A tryptophan, the only one in the chain, marks the site on this target, a MarR family transcriptional regulator from Hyphomicrobiales. It sits on a strand, in a site that also takes in a glutamate-rich helix and nearby loops. The binder is a nanobody, numbered sequentially rather than by an antibody scheme. All structures and binding effects here come from computation, not from measurement at the bench.

Target sequence: MRALSTRLAVQLRLDLTLHSILNVHMRDETPGSRLRQFGMMAVLIELAANGTPLTVSAVTTMTGMTRGAAELILESLEERGLIRHHWTRNSIGRGKARTYEFTV

Starting nanobody: QVQLQESGGGLVQAGGSLRLSCAASGRIDSRYGMGWFRQAPGKEREFVAAVGWNGINTYYADSVKGRFTISRDNAKNTVFLQMNSLKPEDTAVYYCAGGIRLSSYGDPSEVPYWGKGTQVTVSS

Modelled complex:
Amino acid sequence: MRALSTRLAVQLRLDLTLHSILNVHMRDETPGSRLRQFGMMAVLIELAANGTPLTVSAVTTMTGMTRGAAELILESLEERGLIRHHWTRNSIGRGKARTYEFTV
Amino acid sequence: QVQLQESGGGLVQAGGSLRLSCAASGRIDSRYGMGWFRQAPGKEREFVAAVGWNGINTYYADSVKGRFTISRDNAKNTVFLQMNSLKPEDTAVYYCAGGIRLSSYGDPSEVPYWGKGTQVTVSS
Repeated sequence: MRALSTRLAVQLRLDLTLHSILNVHMRDETPGSRLRQFGMMAVLIELAANGTPLTVSAVTTMTGMTRGAAELILESLEERGLIRHHWTRNSIGRGKARTYEFTV
Repeated sequence: QVQLQESGGGLVQAGGSLRLSCAASGRIDSRYGMGWFRQAPGKEREFVAAVGWNGINTYYADSVKGRFTISRDNAKNTVFLQMNSLKPEDTAVYYCAGGIRLSSYGDPSEVPYWGKGTQVTVSS
């Protein structure tokens, strides 16, 4: 029941993501950048489906991207309002990590 | 060349409310966030609130959560700060901040554009 409801919410986010990216262009954005933003939403959806906290480290682990490349795309998604962040203590306990969540 | 002009500051009794406005003049890139910082005498400028370019994402300092609300008029490059349940410790000069990246919203060293500031004084 919860897993199915979560999938429906995720599918709606995909539709909203596509609409946002295709219809609202950020300044100096390239078409390639927009495709990477869409791809990043799919990565985040997969991580969420697996119960993995949405962190830069989770993204880099799953995709093999550099932290810088992942951060740049995540920043763009946050600026669009598709995700937002809060600080959480990382499991190592040495500091705080930025954890993302979907906004709609 | 971006200029930010705050308005709405003043003197108010504790428990009262004020609404600050900040209008950008010139050609600011509307794809950036805007926000508010404040500075009391002898203290460092501290983060108050930020909002993304489309008004969806908002962030607040812990000291103001539940009392302050940031909002934005996307069509006019204007940001607002509704301040309710004001306390004497909210007394400060409030500065509008423009060009904010949401990934670093609370860091004044990352802010490219500042307003001149507006005084808010909360009397007990």

At the start, the binder's CDR1 meets the target loop holding Met26 and Arg27. CDR2 runs along target residues 78 to 85, and CDR3 faces the helix bearing Glu75, Glu78 and Glu79. Every mutation is in the binder, and each candidate is built from and compared with the running best, initially the starting nanobody.

## Candidate 1

Q: What do Y32G, W53Y, L102V and G106D do together?

A: The candidate ranks far lower and has no reliable pose. Beforehand, binder Trp53 rests against target Val24 and Glu79, and binder Leu102 against target Glu78 and Glu79. Both replacements are smaller and may cover less surface. Positions 32 and 106 have no lasting contacts to lose, though removing or adding a glycine could reshape a loop.

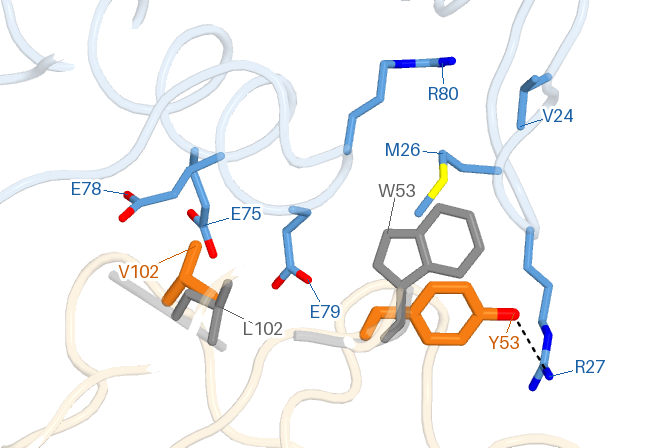
L102V and W53Y near target Val24, Glu78 and Glu79, with old side chains gray, new ones orange and target residues blue. Dashes in these pictures mark polar contacts in a single prediction; the text goes by what most predictions agree on, which may be fewer bonds.

## Candidate 2

Q: How does the binder fare with I28T, G33A, T58K and L102V?

A: It underperforms in silico, and its placement is uncertain. Valine shortens the side chain that meets target Glu78 and Glu79. Binder Thr58 bonds to target Arg84 through its backbone, so lysine there may bring like charges together. Positions 28 and 33 start without steady target contacts.

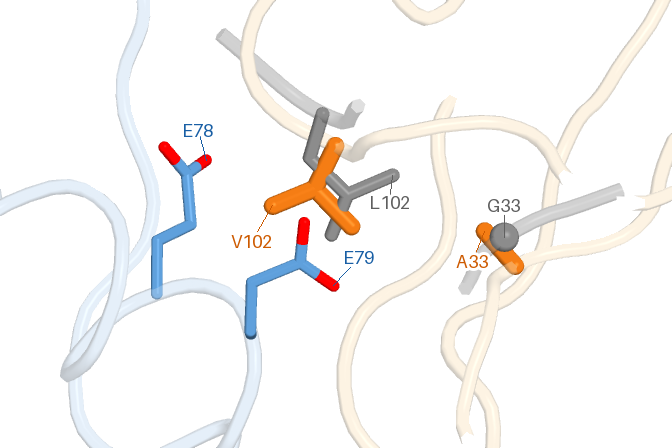
L102V and G33A, shown with target Glu78 and Glu79.

## Candidate 3

Q: What follows from pairing N57Q with G106S?

A: The pair is computed to be unfavorable, with no dependable pose. Binder Asn57 hydrogen-bonds to the backbone of target Glu78 and Ile83, and glutamine offers the same amide on a longer arm. Binder Gly106 makes no steady contact, but serine could restrict CDR3. The two effects cannot be separated.

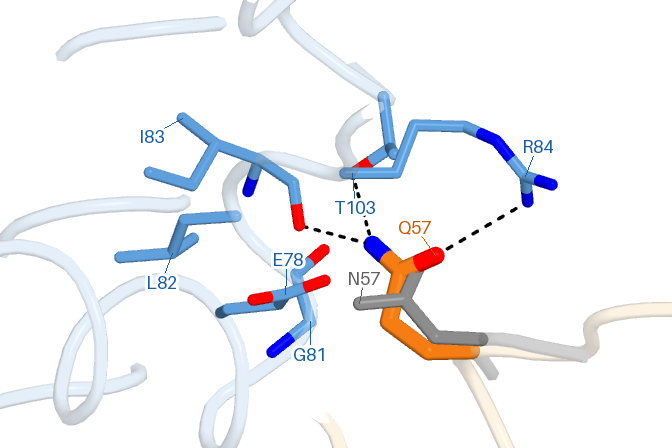
N57Q beside target Glu78, Ile83 and Arg84.

## Candidate 4

Q: Where do D29N, Y59R, L102I and S103F leave the design?

A: They are predicted to weaken binding greatly, and no pose can be trusted. D29N removes the charge behind a salt bridge to target Arg27. Y59R replaces a ring that hydrogen-bonds to target Glu78 and leans on target His85. In CDR3, isoleucine reshapes position 102, while phenylalanine may crowd target Glu75, where the small binder Ser103 fits.

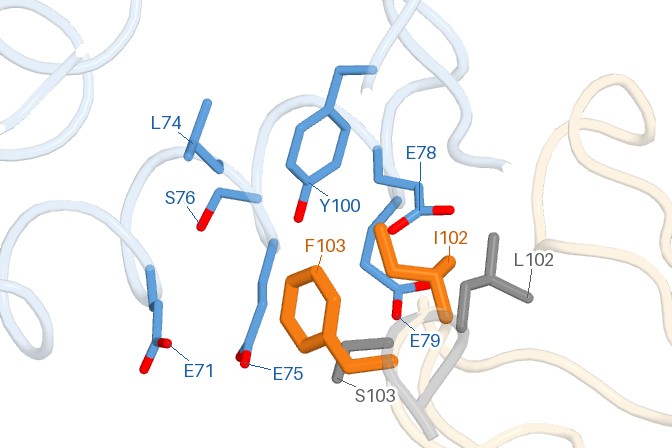
S103F and L102I, overlaid on the earlier pose, near target Glu75, Glu78 and Glu79.

## Candidate 5

Q: What is the effect of R31I, G33R, N57L and R101V?

A: The modelled interface deteriorates sharply, leaving the pose unresolved. Binder Arg31 hydrogen-bonds to the backbone of target His25, and binder Asn57 to that of target Glu78 and Ile83. Hydrocarbon side chains cannot make those bonds, a plausible cost. The set also adds bulk at position 33 and removes a positive charge that grazes target Glu79.

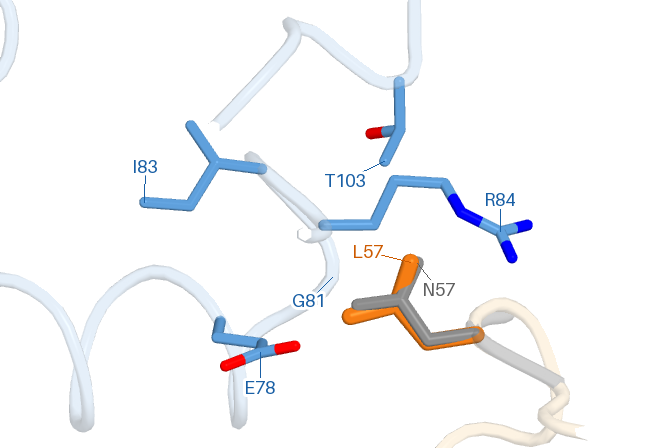
N57L, overlaid on the earlier pose, with target Glu78, Gly81 and Ile83.

## Candidate 6

Q: How do T58Q, L102A, S103D and Y105E compare with the running best?

A: They rank much lower, without a credible pose. Alanine gives up most of the leucine that lies against target Glu78 and Glu79, and glutamate replaces the ring touching target His85. Aspartate at 103 would sit by target Glu75, where repulsion is likely. The contact at 58 uses the binder's backbone, so glutamine's role is unclear.

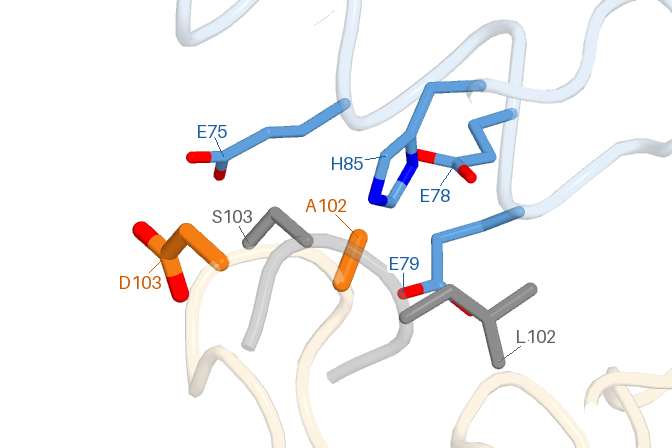
L102A and S103D, overlaid on the earlier pose, facing target Glu75, Glu78 and Glu79.

## Candidate 7

Q: What happens with Y59S and L102K?

A: This combination is computed to be strongly unfavorable, and the binder finds no clear position. Serine keeps a hydroxyl but probably cannot reach target Glu78 or His85 as tyrosine does. Lysine looks complementary to target Glu78 and Glu79, yet it may cover their carbon stems less well than leucine.

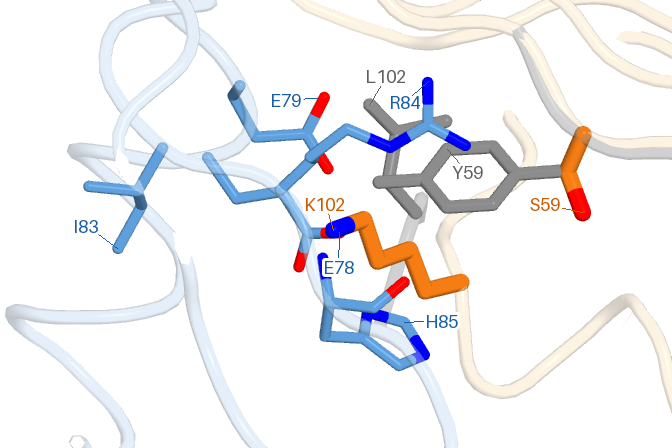
L102K and Y59S, overlaid on the earlier pose, near target Glu78, Glu79 and His85.

## Candidate 8

Q: What do R31K and Y32K bring to CDR1?

A: The candidate ranks about level, so the running best stays. Binder Lys31 still touches target Met26 but lacks arginine's bond to the target His25 backbone, and binder Lys32 just brushes target Glu79. Binder Arg101 gains a salt bridge to target Glu75. Meanwhile, target Arg27 loses its bridge to binder Asp29, meets binder Ser30 and lies near the binder's own Arg27. Gains and losses appear to cancel.

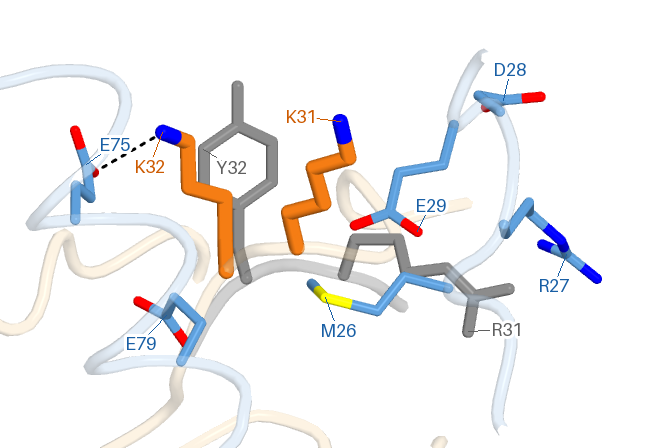
R31K and Y32K near target Met26, Arg27 and Glu79, with the old binder overlaid on the new pose.

## Candidate 9

Q: What comes of R31K, N57Q, T58E and E110K?

A: The candidate ranks higher and becomes the running best, carrying all four mutations forward. Binder Gln57 keeps the bonds to the backbone of target Glu78 and Ile83, and now also lies against target Gly81, Arg84 and Thr103. Binder Lys31 touches target Val24 as well as Met26, without the His25 bond. Binder Glu58 retains the backbone bond to target Arg84, and Lys110 makes no steady contact.

Elsewhere, binder Trp53 takes over from Asn54 in bonding to the target Arg80 backbone, and binder Ile56 reaches target Thr103. Binder Ser30 replaces Asp29 against target Arg27, at the cost of the salt bridge. Broader packing may explain the gain, but no mutation is isolated, and N57Q also appears in the lower-ranked candidate 3.

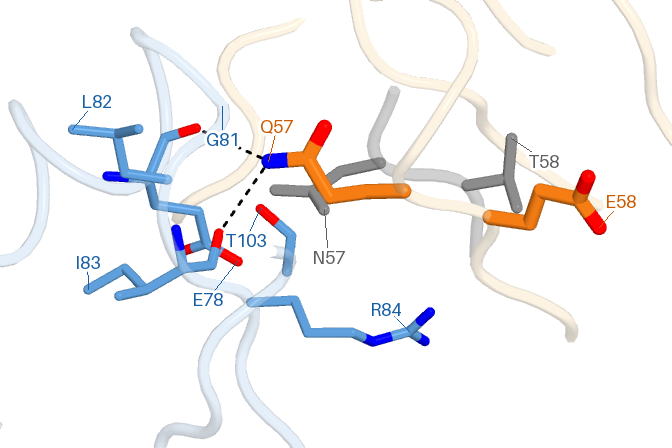
N57Q and T58E alongside target Glu78, Gly81, Ile83, Arg84 and Thr103.

## Candidate 10

Q: How do E58T and G99E affect the design?

A: They are predicted to weaken binding substantially. Binder Thr58 keeps the backbone bond to target Arg84, and position 99 has no steady contact before or after. Binder Lys31 slips off target Val24, but the contacts hardly explain so large a drop.

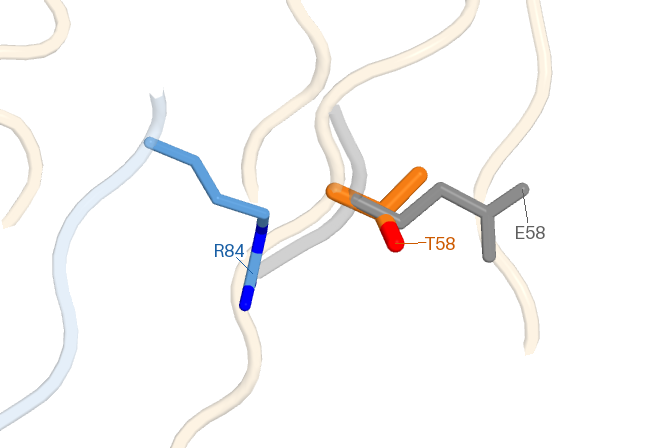
E58T next to target Arg84.

## Candidate 11

Q: What results from Y32K with S103A?

A: The pair underperforms by a wide margin in silico. Binder Ala103 preserves the backbone bond to target Arg98 but loses serine's contact with target Glu75. Position 32 trades contact with target Arg27 for a faint touch on Glu79. Binder Lys31 and Trp53 both leave target Val24, and the bond to the target Arg80 backbone returns to binder Asn54. New contacts with target Glu79 and Gly81 apparently do not compensate.

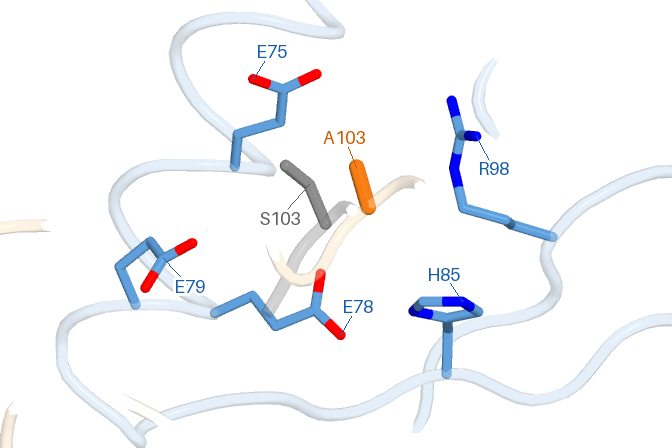
S103A among target Glu75, Glu78 and Arg98.

## Candidate 12

Q: How does a candidate with Q57H, Y59I, L102Y and S103P perform?

A: It ranks far lower, with no trustworthy pose. Histidine may not reproduce glutamine's bonds to the target backbone, and isoleucine cannot hydrogen-bond to target Glu78. Tyrosine enlarges position 102 against the target helix. Proline stiffens the backbone at 103 and could disturb its bond to target Arg98.

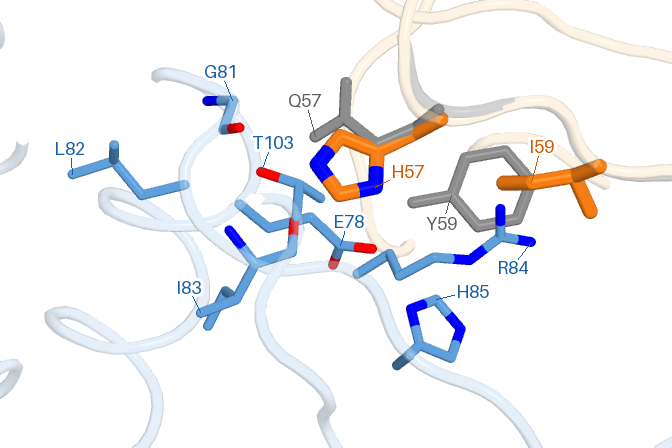
Q57H and Y59I, overlaid on the earlier pose, near target Glu78, Ile83 and Arg84.

## Candidate 13

Q: What do Y32R, Y59R, L102D and Y105N change?

A: The modelled interface deteriorates severely, and the pose becomes uncertain. The binder gives up the tyrosines that meet target Arg27, Glu78 and His85. Arginine at 32 could repel target Arg27, and aspartate at 102 could repel the target's helix glutamates.

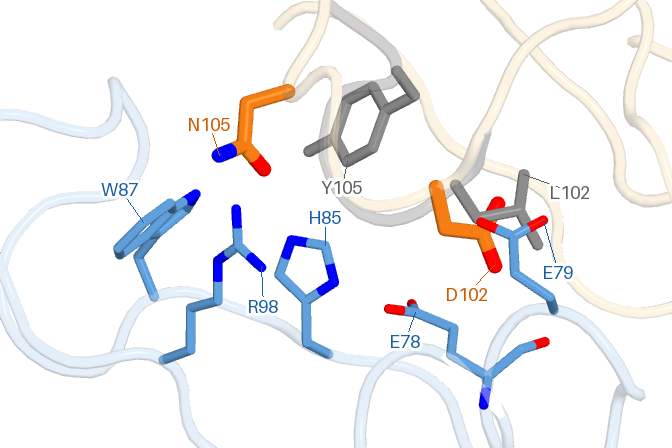
L102D and Y105N, overlaid on the earlier pose, with target Glu78, Glu79, His85 and Trp87.

## Candidate 14

Q: What is the outcome of K31M, Y59D, L102N and S103R?

A: The set is computed to be highly unfavorable and yields no convincing pose. Methionine could plausibly keep lysine's contact with target Val24 and Met26. However, aspartate at 59 offers a like charge to target Glu78, and asparagine makes position 102 less hydrophobic. Arginine at 103 may be too large, despite complementing target Glu75 in charge.

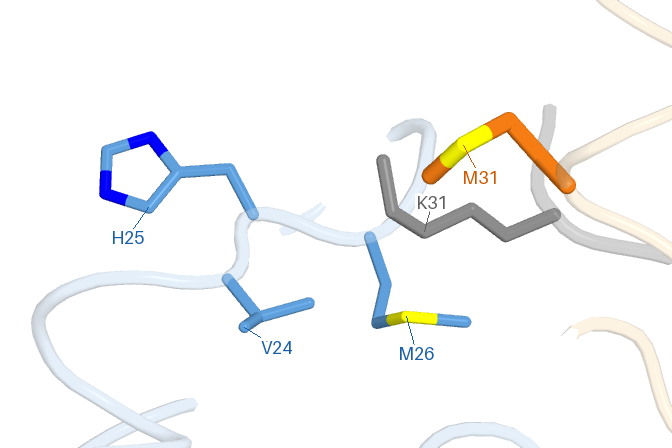
K31M, overlaid on the earlier pose, beside target Val24, His25 and Met26.

## Candidate 15

Q: How does the design respond to Q57Y, R101N, L102E and S103H?

A: A large loss of affinity is predicted, with no settled pose. Tyrosine lacks the amide that bonds to the backbone of target Glu78 and Ile83, and histidine adds bulk beside target Glu75. Changing 101 and 102 also makes CDR3 more negative opposite target Glu78 and Glu79, which probably suits them poorly.

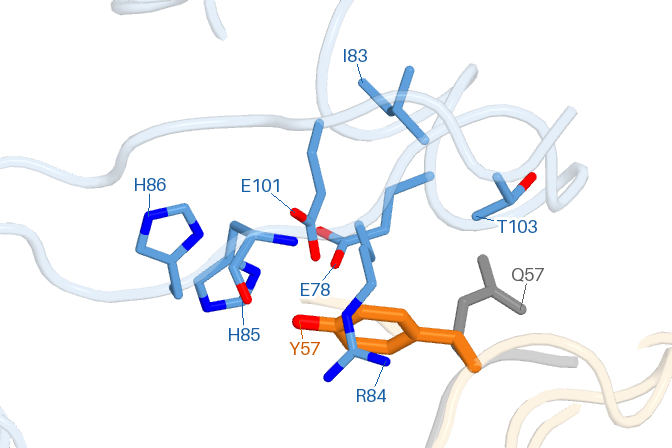
Q57Y, overlaid on the earlier pose, near target Glu78, Ile83, Arg84 and Thr103.

## Candidate 16

Q: What happens when Y32K is combined with G99E?

A: The pair outperforms the running best in silico, and both mutations are carried forward. Position 32 leaves target Arg27, and its lysine lightly touches target Glu79. Binder Glu99, where glycine has no steady contact, just reaches target Arg27. Binder Trp53 gains contact with target Arg80, while binder Ser30 leaves target Arg27.

Each new charge approaches an opposite one, but such faint contacts explain little. Candidates 10 and 11 each carry one of these mutations and rank far lower, so the two may depend on each other, or the accompanying E58T and S103A may be the costly changes.

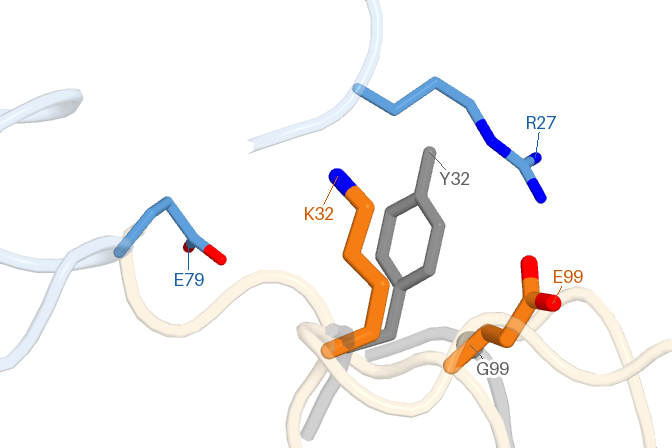
Y32K and G99E with target Arg27 and Glu79.

## Candidate 17

Q: What do K32L, Y59E, E99D and L102F do to the interface?

A: In the model it deteriorates markedly, and no pose is dependable. Glutamate replaces the tyrosine that bonds to target Glu78 and now rests on target Arg84. Phenylalanine may fit the target helix less well than leucine. The charge at 32 disappears and the acid at 99 shortens, possibly undoing their light contacts.

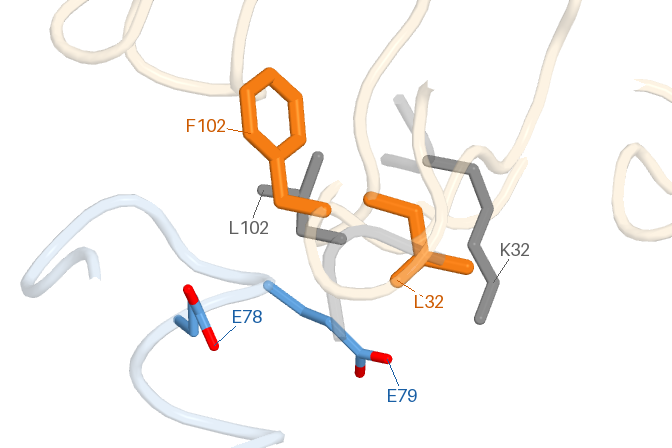
L102F and K32L, shown with target Glu78 and Glu79.

## Candidate 18

Q: Where does a candidate with E58L, E99D, I100L and S103G rank?

A: It ranks much lower, and its position on the target is unclear. Binder residues 58, 99 and 100 only graze target Arg84, Arg27 and Glu79, respectively. Glycine at 103 removes the side chain that meets target Glu75 and may loosen the backbone that bonds to target Arg98.

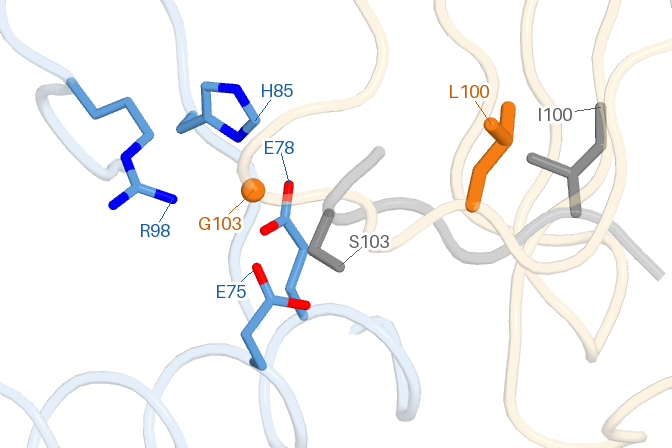
S103G and I100L near target Glu75, Glu78 and Arg98.

## Candidate 19

Q: What is the result of N54F and Y59H?

A: They are predicted to weaken binding considerably, with no reliable pose. Binder Asn54 only skims target Arg80 and Gly81, and phenylalanine may lack room there. Histidine keeps a ring at 59 but may be too short to reach target Glu78.

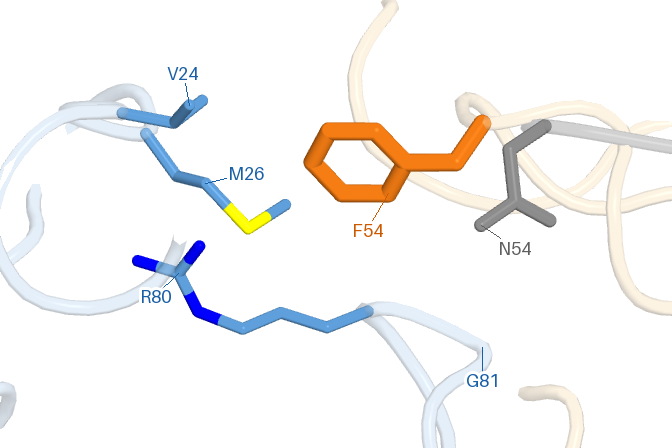
N54F near target Val24, Met26, Arg80 and Gly81.

## The overall best

Candidate 16 is the best design and ranks far higher than the start, though its predicted interface is only moderately confident. It carries R31K, Y32K, N57Q, T58E, G99E and E110K.

Final nanobody: QVQLQESGGGLVQAGGSLRLSCAASGRIDSKKGMGWFRQAPGKEREFVAAVGWNGIQEYYADSVKGRFTISRDNAKNTVFLQMNSLKPEDTAVYYCAGEIRLSSYGDPSKVPYWGKGTQVTVSS

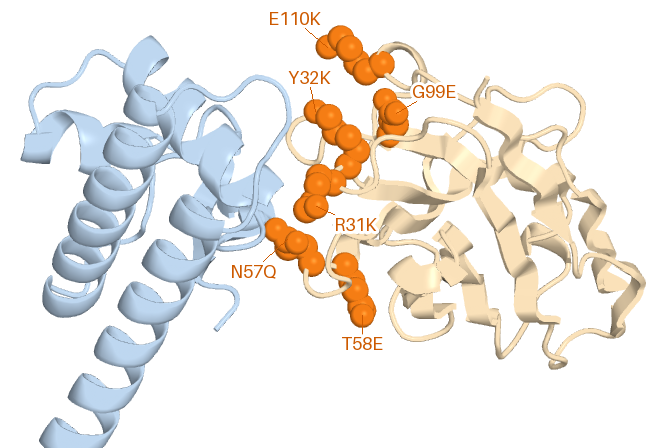
The final complex, with the target pale blue, the binder pale orange and the side chains that differ from the start as orange spheres.

## What this target wants

In CDR2, the predictions favor an amide at 57 that bonds to the backbone of target Glu78 and Ile83, with glutamine covering more surface. They favor tyrosine at 59 to reach target Glu78, and tryptophan at 53 against target Val24 and Arg80. Binder Ile56 adds contact with target Thr103.

In CDR3, they favor leucine at 102 against target Glu78 and Glu79, a small serine at 103 by target Glu75 and Arg98, and tyrosine at 105 on target His85. At the target loop, binder Lys31 meets Val24 and Met26, and binder Asp29 again forms a salt bridge with Arg27. Binder Lys32 and Glu99 are favored as a pair.

The predictions argue against acids at 59, 102 or 103, bulk at 103, and replacing the amide at 57. Every candidate that alters Tyr59, Leu102 or Ser103 ranks lower, although each carries other mutations too, so these preferences remain inferences.